Changing a minibinder against YheA

The target is UPF0342 protein YheA: MAVNFYDVAYDLENALRGSEEFTRLKNLYDEVNADESAKRMFENFRDVQLRLQQKQMAGEEITQEEVTQAQKTVALVQQHEKISQLMEAEQRMSMLIGELNKIIMKPLEELYGSVEG

The starting binder is: SIVKQLASLAVSFVKKGMYRLAGFFLNLAATQLSPDDDDDDVEEAYRAGEEIYNENPGLTLEEFIDAYGEKRGMSPEKREELKRLVREAEAEQ

Folding the sequences together gives this model.
């Protein structure tokens, strides 16, 4: 008799929605997006990140002007209390998802990733 | 230099406990220093930063760079150059 993995996955989704990590992330996200100045500052930081990422993936060199822009943008977001807290909450959520993924992948890692290899 | 400035940004995120962003900027610095095939996997850069801290939460900055370089397959020369640039960036702060 097979386990219905999707029922268990939806239970996990519900637990995630109720977690301290998600609740904090959502509250900070809503606070930043309710403050037009903070929202634009965070969006600009994300745009700088995406542009740099796209250049790296395209094999293009990053220019001094782009680095200077990144330095200014990073300084602004790191000085902003709510944006800094949002970035910390985003990372805590990412780490939680990574831990859950490790648990899910463990049977396959044990099967294929034995220490003899 | 551009590489040192990118490394300095990575350092600032390590100091804030923001390891995903530290990995992102360290990957940019590594690519700028010496491009190779594994440098274009941004998601792997993010995960490498997280995994290092999950495995060794008390690392110094240089230990983080060494562990990151090992996870990403950097040459010993590239890792040492990044560490030198980080030391210089810290001394200027």
């Amino acid at each position: 008799m097979a386990v219905n993995f999707y029922d268990v996955a939806y239970d996990l989704e519900n637990a995630l929605r109720g977690s301290e990590e998600f609740t904090r992330l959502k509250n900070l996200y809503d606070e930043v997006n309710a403050d037009e100045s903070a929202k634009r500052m965070f969006e600009n930081f994300r745009d700088v990140q995406l542009r740099l990422q796209q250049k790296q993936m395209a094999g293009e060199e990053i220019t001094q002007e782009e680095v200077t822009q990144a330095q200014k943008t990073v300084a602004l977001v790191q000085q902003h209390e709510k944006i800094s807290q949002l970035m910390e909450a985003e990372q805590r959520m990412s780490m939680l998802i990574g831990e859950l993924n490790k648990i899910i992948m463990k049977p396959l890692e044990e099967l294929y990733g034995s220490v003899e290899g | 230099s551009i590489v040192k400035q990118l490394a300095s940004l990575a350092v600032s995120f390590v100091k804030k406990g923001m390891y995903r962003l530290a990995g992102f900027f360290l990957n940019l610095a590594a690519t700028q220093l010496s491009p190779d095939d594994d440098d274009d996997d941004v998601e792997e850069a993010y995960r490498a930063g997280e995994e290092i801290y999950n495995e060794n939460p008390g690392l110094t900055l240089e230990e983080f760079i060494d562990a990151y370089g090992e996870k990403r397959g950097m040459s010993p020369e590239k890792r040492e150059e990044l560490k030198r640039l980080v030391r210089e960036a810290e001394a200027e702060q």

All structures and effects described here come from prediction rather than measurement, and may not reflect real binding.

1. The binder's Asp40, a loop residue grazing the target's Met57, changes to Pro. Would this variant bind better or worse than the incumbent, the best design so far? Neither; it is predicted to bind about the same. Pro40 only brushes the target's Gln56, so the position probably contributes little. The starting design stays.

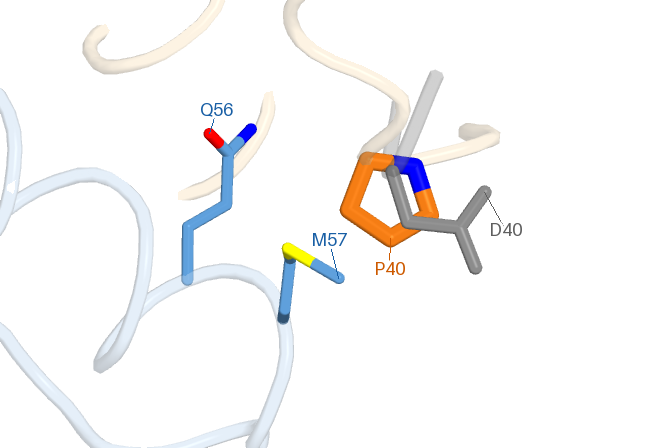
Asp40 to Pro near target Gln56 and Met57, with the old side chain gray, the new one orange and target residues blue. Each close-up shows one of several predicted models, with close polar atoms joined by dashes; only those that persist from model to model count as bonds in the text.

2. In the binder's second helix, Arg20 hydrogen-bonds to the target's Gln91 and Ser94, and Phe24 rests on its Gln49 and Gln53. Does changing both to Lys weaken or strengthen binding? It greatly weakens predicted binding. The variant has no reliable placement on the target. Trading an aromatic face for a flexible, charged chain could explain this, but the changes cannot be separated here.

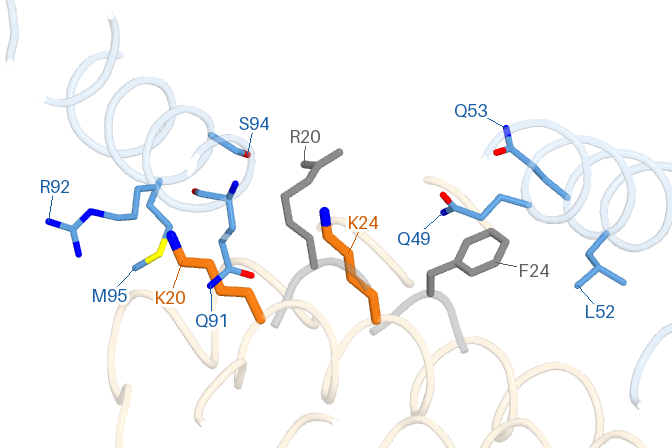
Arg20 to Lys and Phe24 to Lys, overlaid on the earlier pose near target Gln49, Gln53, Gln91 and Ser94.

3. Compare the incumbent with a variant carrying Phe13 to Tyr and Asp40 to Asn. Phe13, in the first helix, lies against the target's Phe45, Val74 and Gln78, while Asp40 grazes its Met57. Which binds more tightly? The incumbent is predicted to, by far. The variant cannot be positioned with confidence. Since position 40 tolerated Pro, suspicion falls on placing a hydroxyl in a largely nonpolar site.

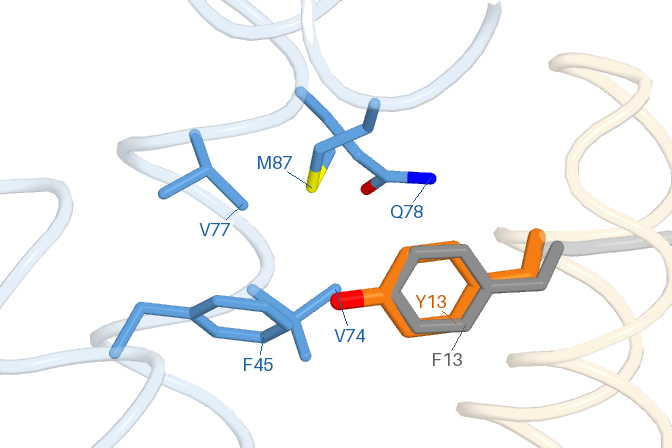
Phe13 to Tyr near target Phe45, Val74 and Gln78.

4. Ile2, at the start of the binder, touches the target's Thr63, Gln64 and Val67. Does Ile2 to Val enhance binding? No, predicted binding is essentially unaltered. Val2 reaches the target's Ile62, Gln64 and Val67, so a shorter branched side chain apparently suffices. The incumbent stays.

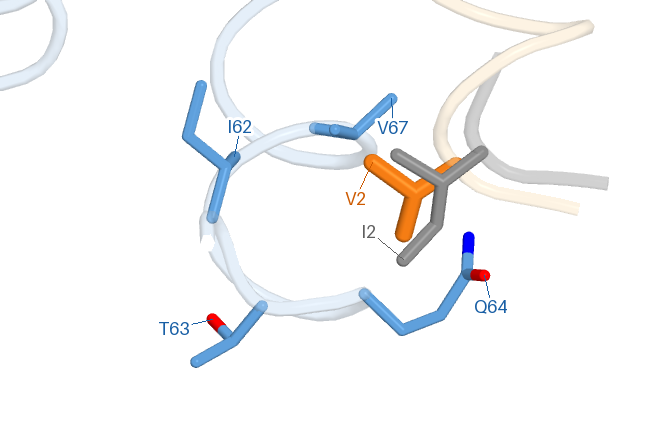
Ile2 to Val near target Ile62, Thr63, Gln64 and Val67.

5. Arg20 bonds to the target's Gln91 through its backbone and to Ser94 through its side chain. Can Arg20 to Lys be ordered without fear of losing binding? Yes, binding is expected to hold steady. Lys20 keeps the backbone bond and lets go of the target's Ser94, which seems dispensable. This points to Phe24 to Lys as the damaging change in variant 2. Arg20 is retained.

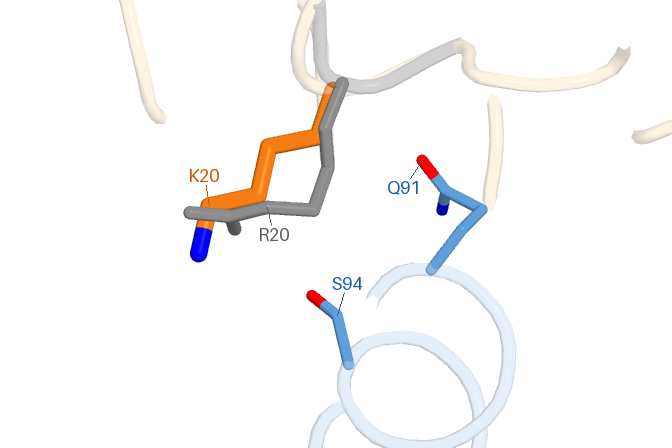
Arg20 to Lys near target Gln91 and Ser94.

6. In the second helix, Thr31 touches the target's Gln56, and Pro35 has no lasting contact. Would a variant with Thr31 to Tyr and Pro35 to Lys bind better or worse? Better, according to the prediction, and it becomes the incumbent. Tyr31 lies against the target's Gln56 and Gly59 and hydrogen-bonds to the Gly59 backbone, while Lys35 forms a salt bridge with its Glu61. Longer side chains seem to bring this acidic target loop within reach, though neither change can be credited alone.

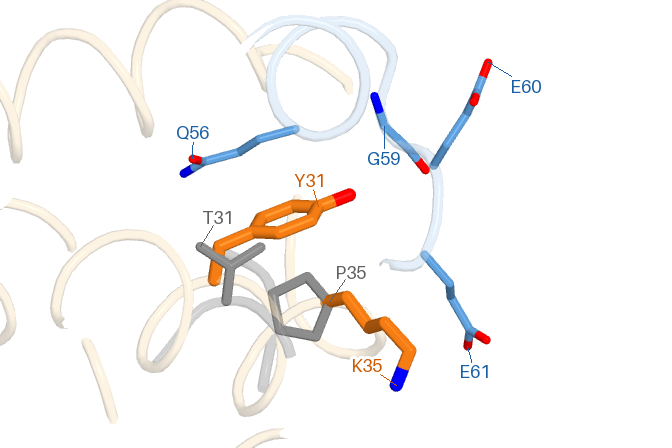
Thr31 to Tyr and Pro35 to Lys near target Gln56, Gly59 and Glu61.

7. Val42, in the binder's third helix, now sits against the target's Gly59. Does Val42 to Ser weaken or strengthen binding? It strengthens predicted binding, and Ser42 is carried forward. Its hydroxyl bonds to the backbone of the target's Met57 and Gly59. Exposed backbone at the end of a helix plausibly suits a small neighbor better than a branched, greasy one.

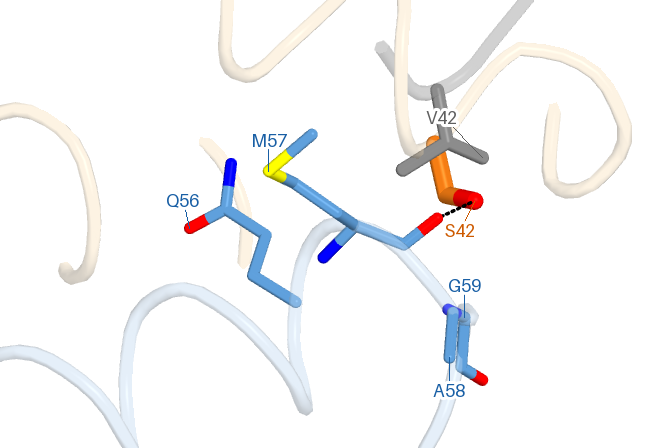
Val42 to Ser near target Met57, Ala58 and Gly59.

8. Tyr46 hydrogen-bonds to the target's Gln53 and covers its Gln56 and Met57. The binder's Pro57, in a loop, touches the target's Ser94 and Met95 and makes a backbone bond to its Gln91. Which binds more tightly, the incumbent or a variant with Tyr46 to Leu and Pro57 to Asn? The prediction favors the incumbent. Leu46 keeps the packing without the hydrogen bond, and Asn57 retains only the target's Met95. Either loss could be responsible.

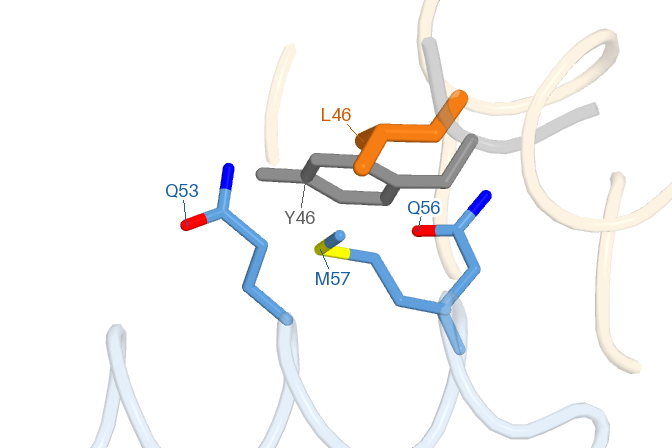
Tyr46 to Leu near target Gln53, Gln56 and Met57.

9. Leu28, in the second helix, nestles among the target's Leu52, Gln56 and Ile62. Does Leu28 to Tyr enhance binding? No, it reduces predicted binding. Tyr28 keeps those partners and adds a bond to the target's Glu60 backbone, but the binder's Leu21 and Phe25 lose their contacts with the target's Met87 and Phe45, respectively. The larger ring may disturb the fit farther along the helix.

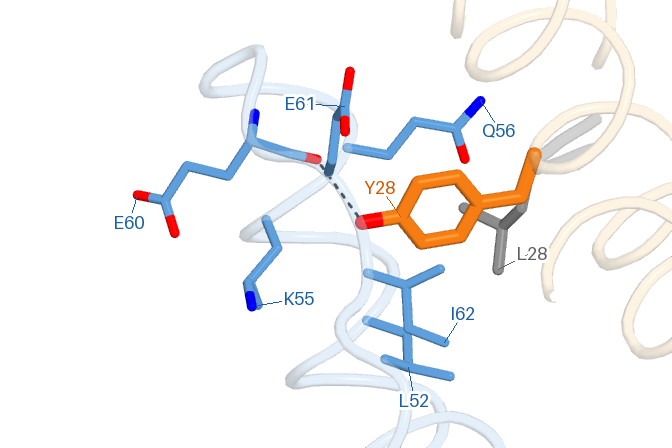
Leu28 to Tyr near target Leu52, Gln56, Glu60 and Ile62.

10. Ser42 hydrogen-bonds to the backbone of the target's Met57 and Gly59. Is Ser42 to Ala safe to order? Yes, binding is expected to hold. Ala42 has no hydroxyl and only skims this stretch, so the gain in variant 7 probably owes more to small size than to hydrogen bonding. Ser42 stays.

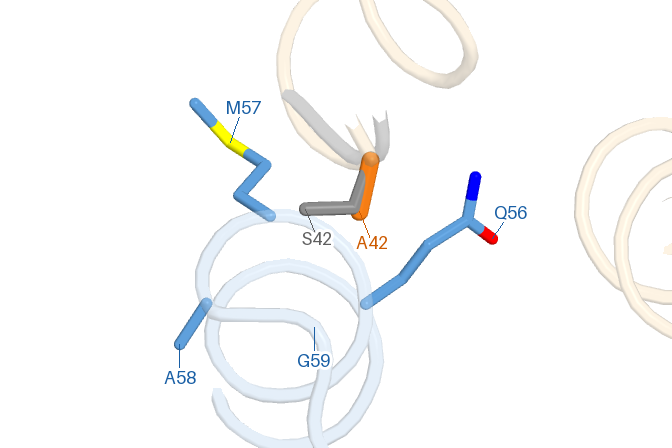
Ser42 to Ala near target Gln56, Met57 and Gly59.

11. The binder's Leu21 lies against the target's Phe45 and Met87, and its Pro57 meets the target's Gln91, Ser94 and Met95. Would Leu21 to Glu with Pro57 to Asp bind better or worse? Neither; the prediction is about level, and the incumbent stays. Glu21 keeps the packing and forms a salt bridge with the target's Arg46, but approaches its like-charged Glu90. Asp57 hydrogen-bonds to the target's Gln91 and touches its Met95. Gains and costs may cancel.

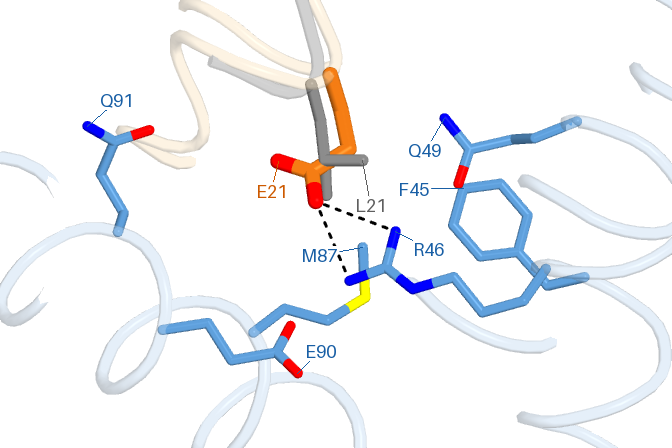
Leu21 to Glu near target Phe45, Arg46, Met87 and Glu90.

12. Gln5, in the first helix, hydrogen-bonds to the target's Gln64 and Gln71 and touches its Val67. Does Gln5 to Met weaken or strengthen binding? Neither; modelled binding is steady. Met5 rests on the target's Gln64, Val67 and Thr68, so packing may substitute for the polar bonds. Gln5 is kept.

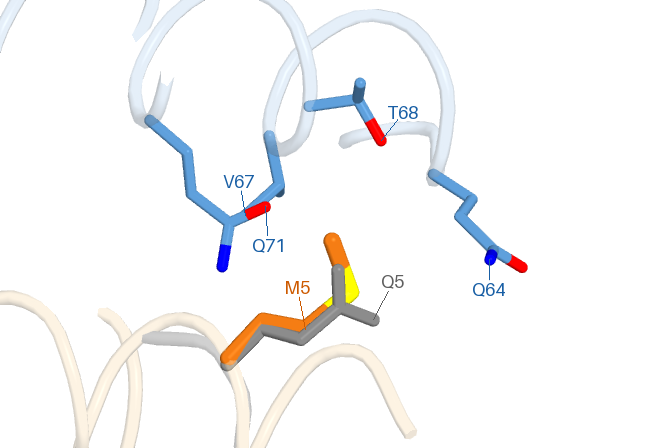
Gln5 to Met near target Gln64, Val67, Thr68 and Gln71.

13. In the same helix, Leu6 grazes the target's Val67, and Lys16 lies along its Gln78 and bonds to that residue's backbone. Set Leu6 to Ile plus Lys16 to Met against the incumbent: which binds more tightly? The incumbent is expected to. Ile6 settles onto the target's Val67, but Met16 touches Gln78 without the hydrogen bond. That loss may matter, as may Ile's poorer fit to a helix; neither is isolated.

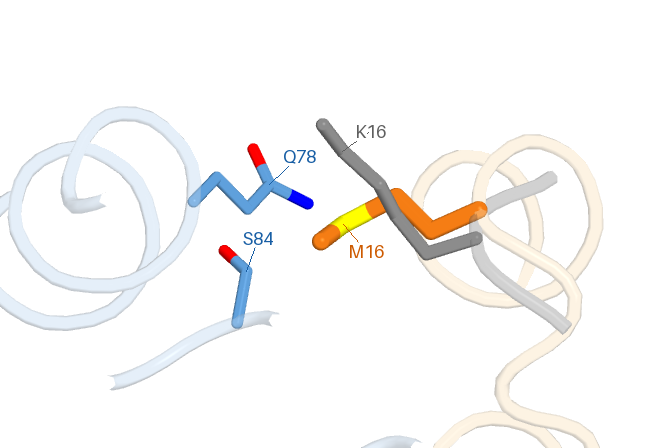
Lys16 to Met near target Gln78 and Ser84.

14. Does Ser42 to Leu, replacing the hydroxyl that bonds to the target's Met57 and Gly59 backbone, enhance binding? No, predicted binding falls. Leu42 merely presses on the target's Gly59. With Ala tolerated and Val and Leu both behind Ser, bulk is the likely problem.

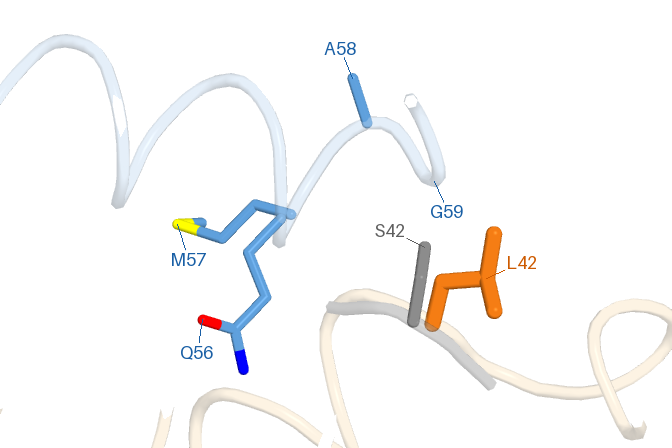
Ser42 to Leu near target Met57, Ala58 and Gly59.

15. Glu55, in the third helix, has no consistent contact with the target. Can Glu55 to Thr be ordered without worry? Yes, predicted binding is about the same. Thr55 only skirts the target's Asn101 and Lys102, probably too lightly to matter. The incumbent stays.

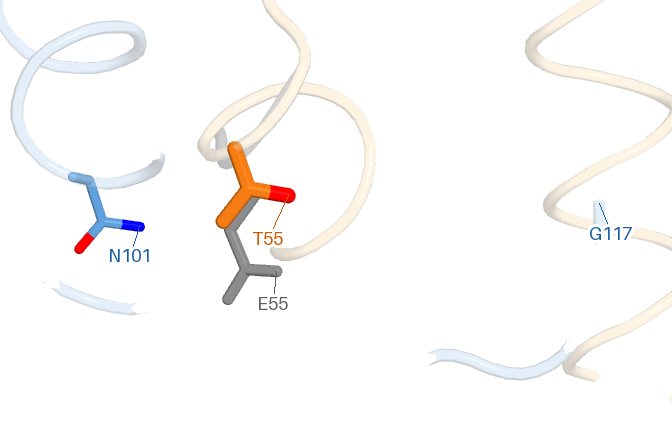
Glu55 to Thr with target Asn101 and Gly117.

16. The binder's Pro57 touches the target's Ser94 and Met95 and makes a backbone bond to its Gln91. Would Pro57 to Ile alone bind better or worse? Worse, in the prediction. Like Asn before it, Ile57 keeps only the target's Met95. Asp, which came with another change, still reached the target's Gln91 and held level, so that link may matter more than proline itself.

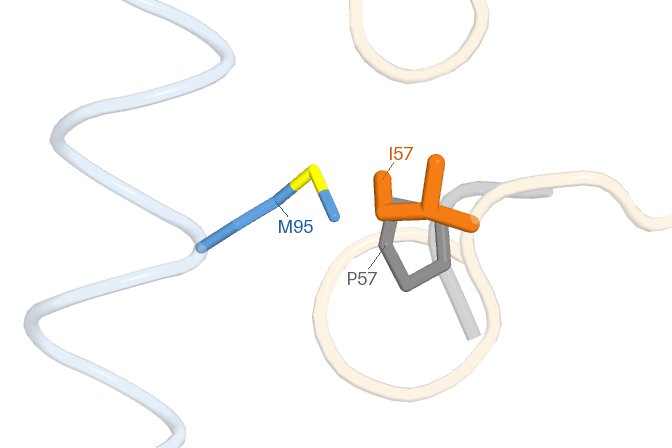
Pro57 to Ile near target Met95, with the old binder overlaid on the new pose.

17. Does Gln5 to Leu, replacing the amide that bonds to the target's Gln64 and Gln71, weaken or strengthen binding? Neither is predicted. Leu5 leans on the target's Gln64 and Val67, again suggesting that nonpolar contact serves equally well here. Gln5 remains.

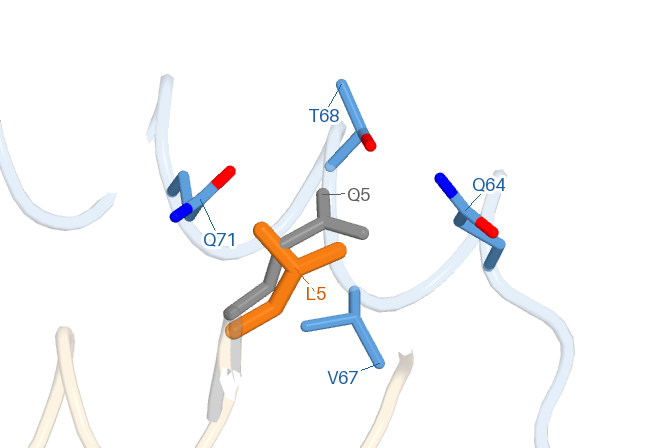
Gln5 to Leu near target Gln64, Val67 and Gln71.

18. Phe13 now meets the target's Phe45, Val74, Gln78 and Met87, and the binder's loop residue Met18 rests on the target's Ser84 and Met87. Which binds more tightly, the incumbent or a variant with Phe13 to Tyr and Met18 to Asn? The incumbent, by a wide predicted margin. Tyr13 loses the target's Phe45 and Met87, and Asn18 makes only glancing contacts. Both changes add polarity at a greasy patch. Tyr13 is the common factor with variant 3, though it is never tested alone.

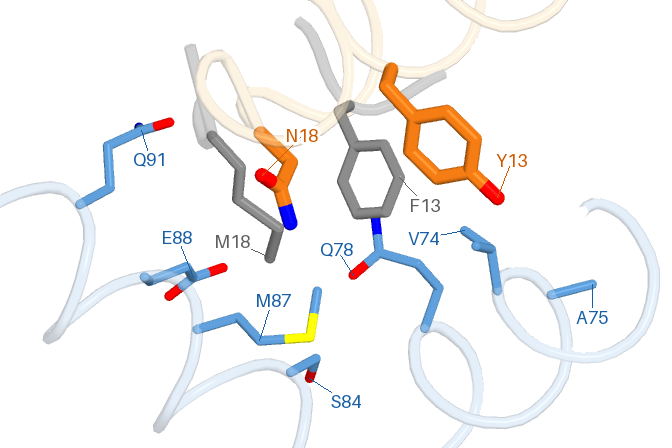
Phe13 to Tyr and Met18 to Asn near target Val74, Gln78, Ser84 and Met87.

The best design is variant 7, which carries Thr31 to Tyr, Pro35 to Lys and Val42 to Ser and is predicted to bind far better than the start: SIVKQLASLAVSFVKKGMYRLAGFFLNLAAYQLSKDDDDDDSEEAYRAGEEIYNENPGLTLEEFIDAYGEKRGMSPEKREELKRLVREAEAEQ

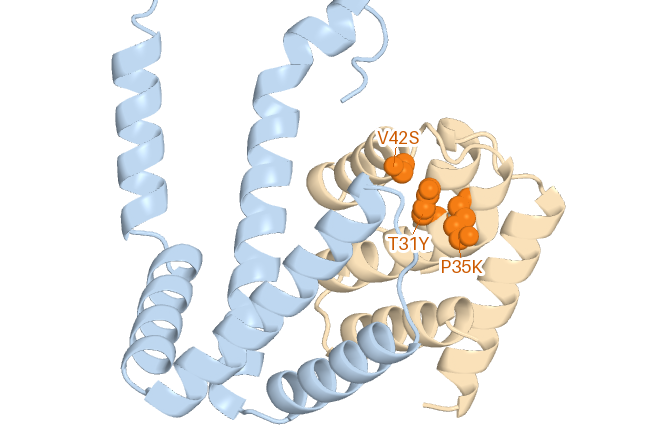
The final complex, with the target pale blue, the binder pale orange and the changed side chains as orange spheres.

Against this target, the predictions favor a nonpolar center: binder Phe13, Met18, Leu21 and Phe25 over the target's Phe45, Val74 and Met87, Phe24 on its Gln49 and Gln53, and Leu28 beside its Leu52 and Ile62. Around the target's Gln56 to Glu61, they favor Tyr31 together with Lys35, and a small residue, Ser or Ala, at binder position 42. The hydrogen bonds from binder Lys16, Tyr46 and Pro57 to the target's Gln78, Gln53 and Gln91, respectively, look worth keeping, although the evidence for the first two comes from paired changes.

Binder positions 2, 5, 20, 40 and 55 appear to allow some freedom. The predictions argue against bulk at 42, Tyr at 28 and Ile at 57 and, by inference from paired changes, against Tyr at 13 and Lys at 24.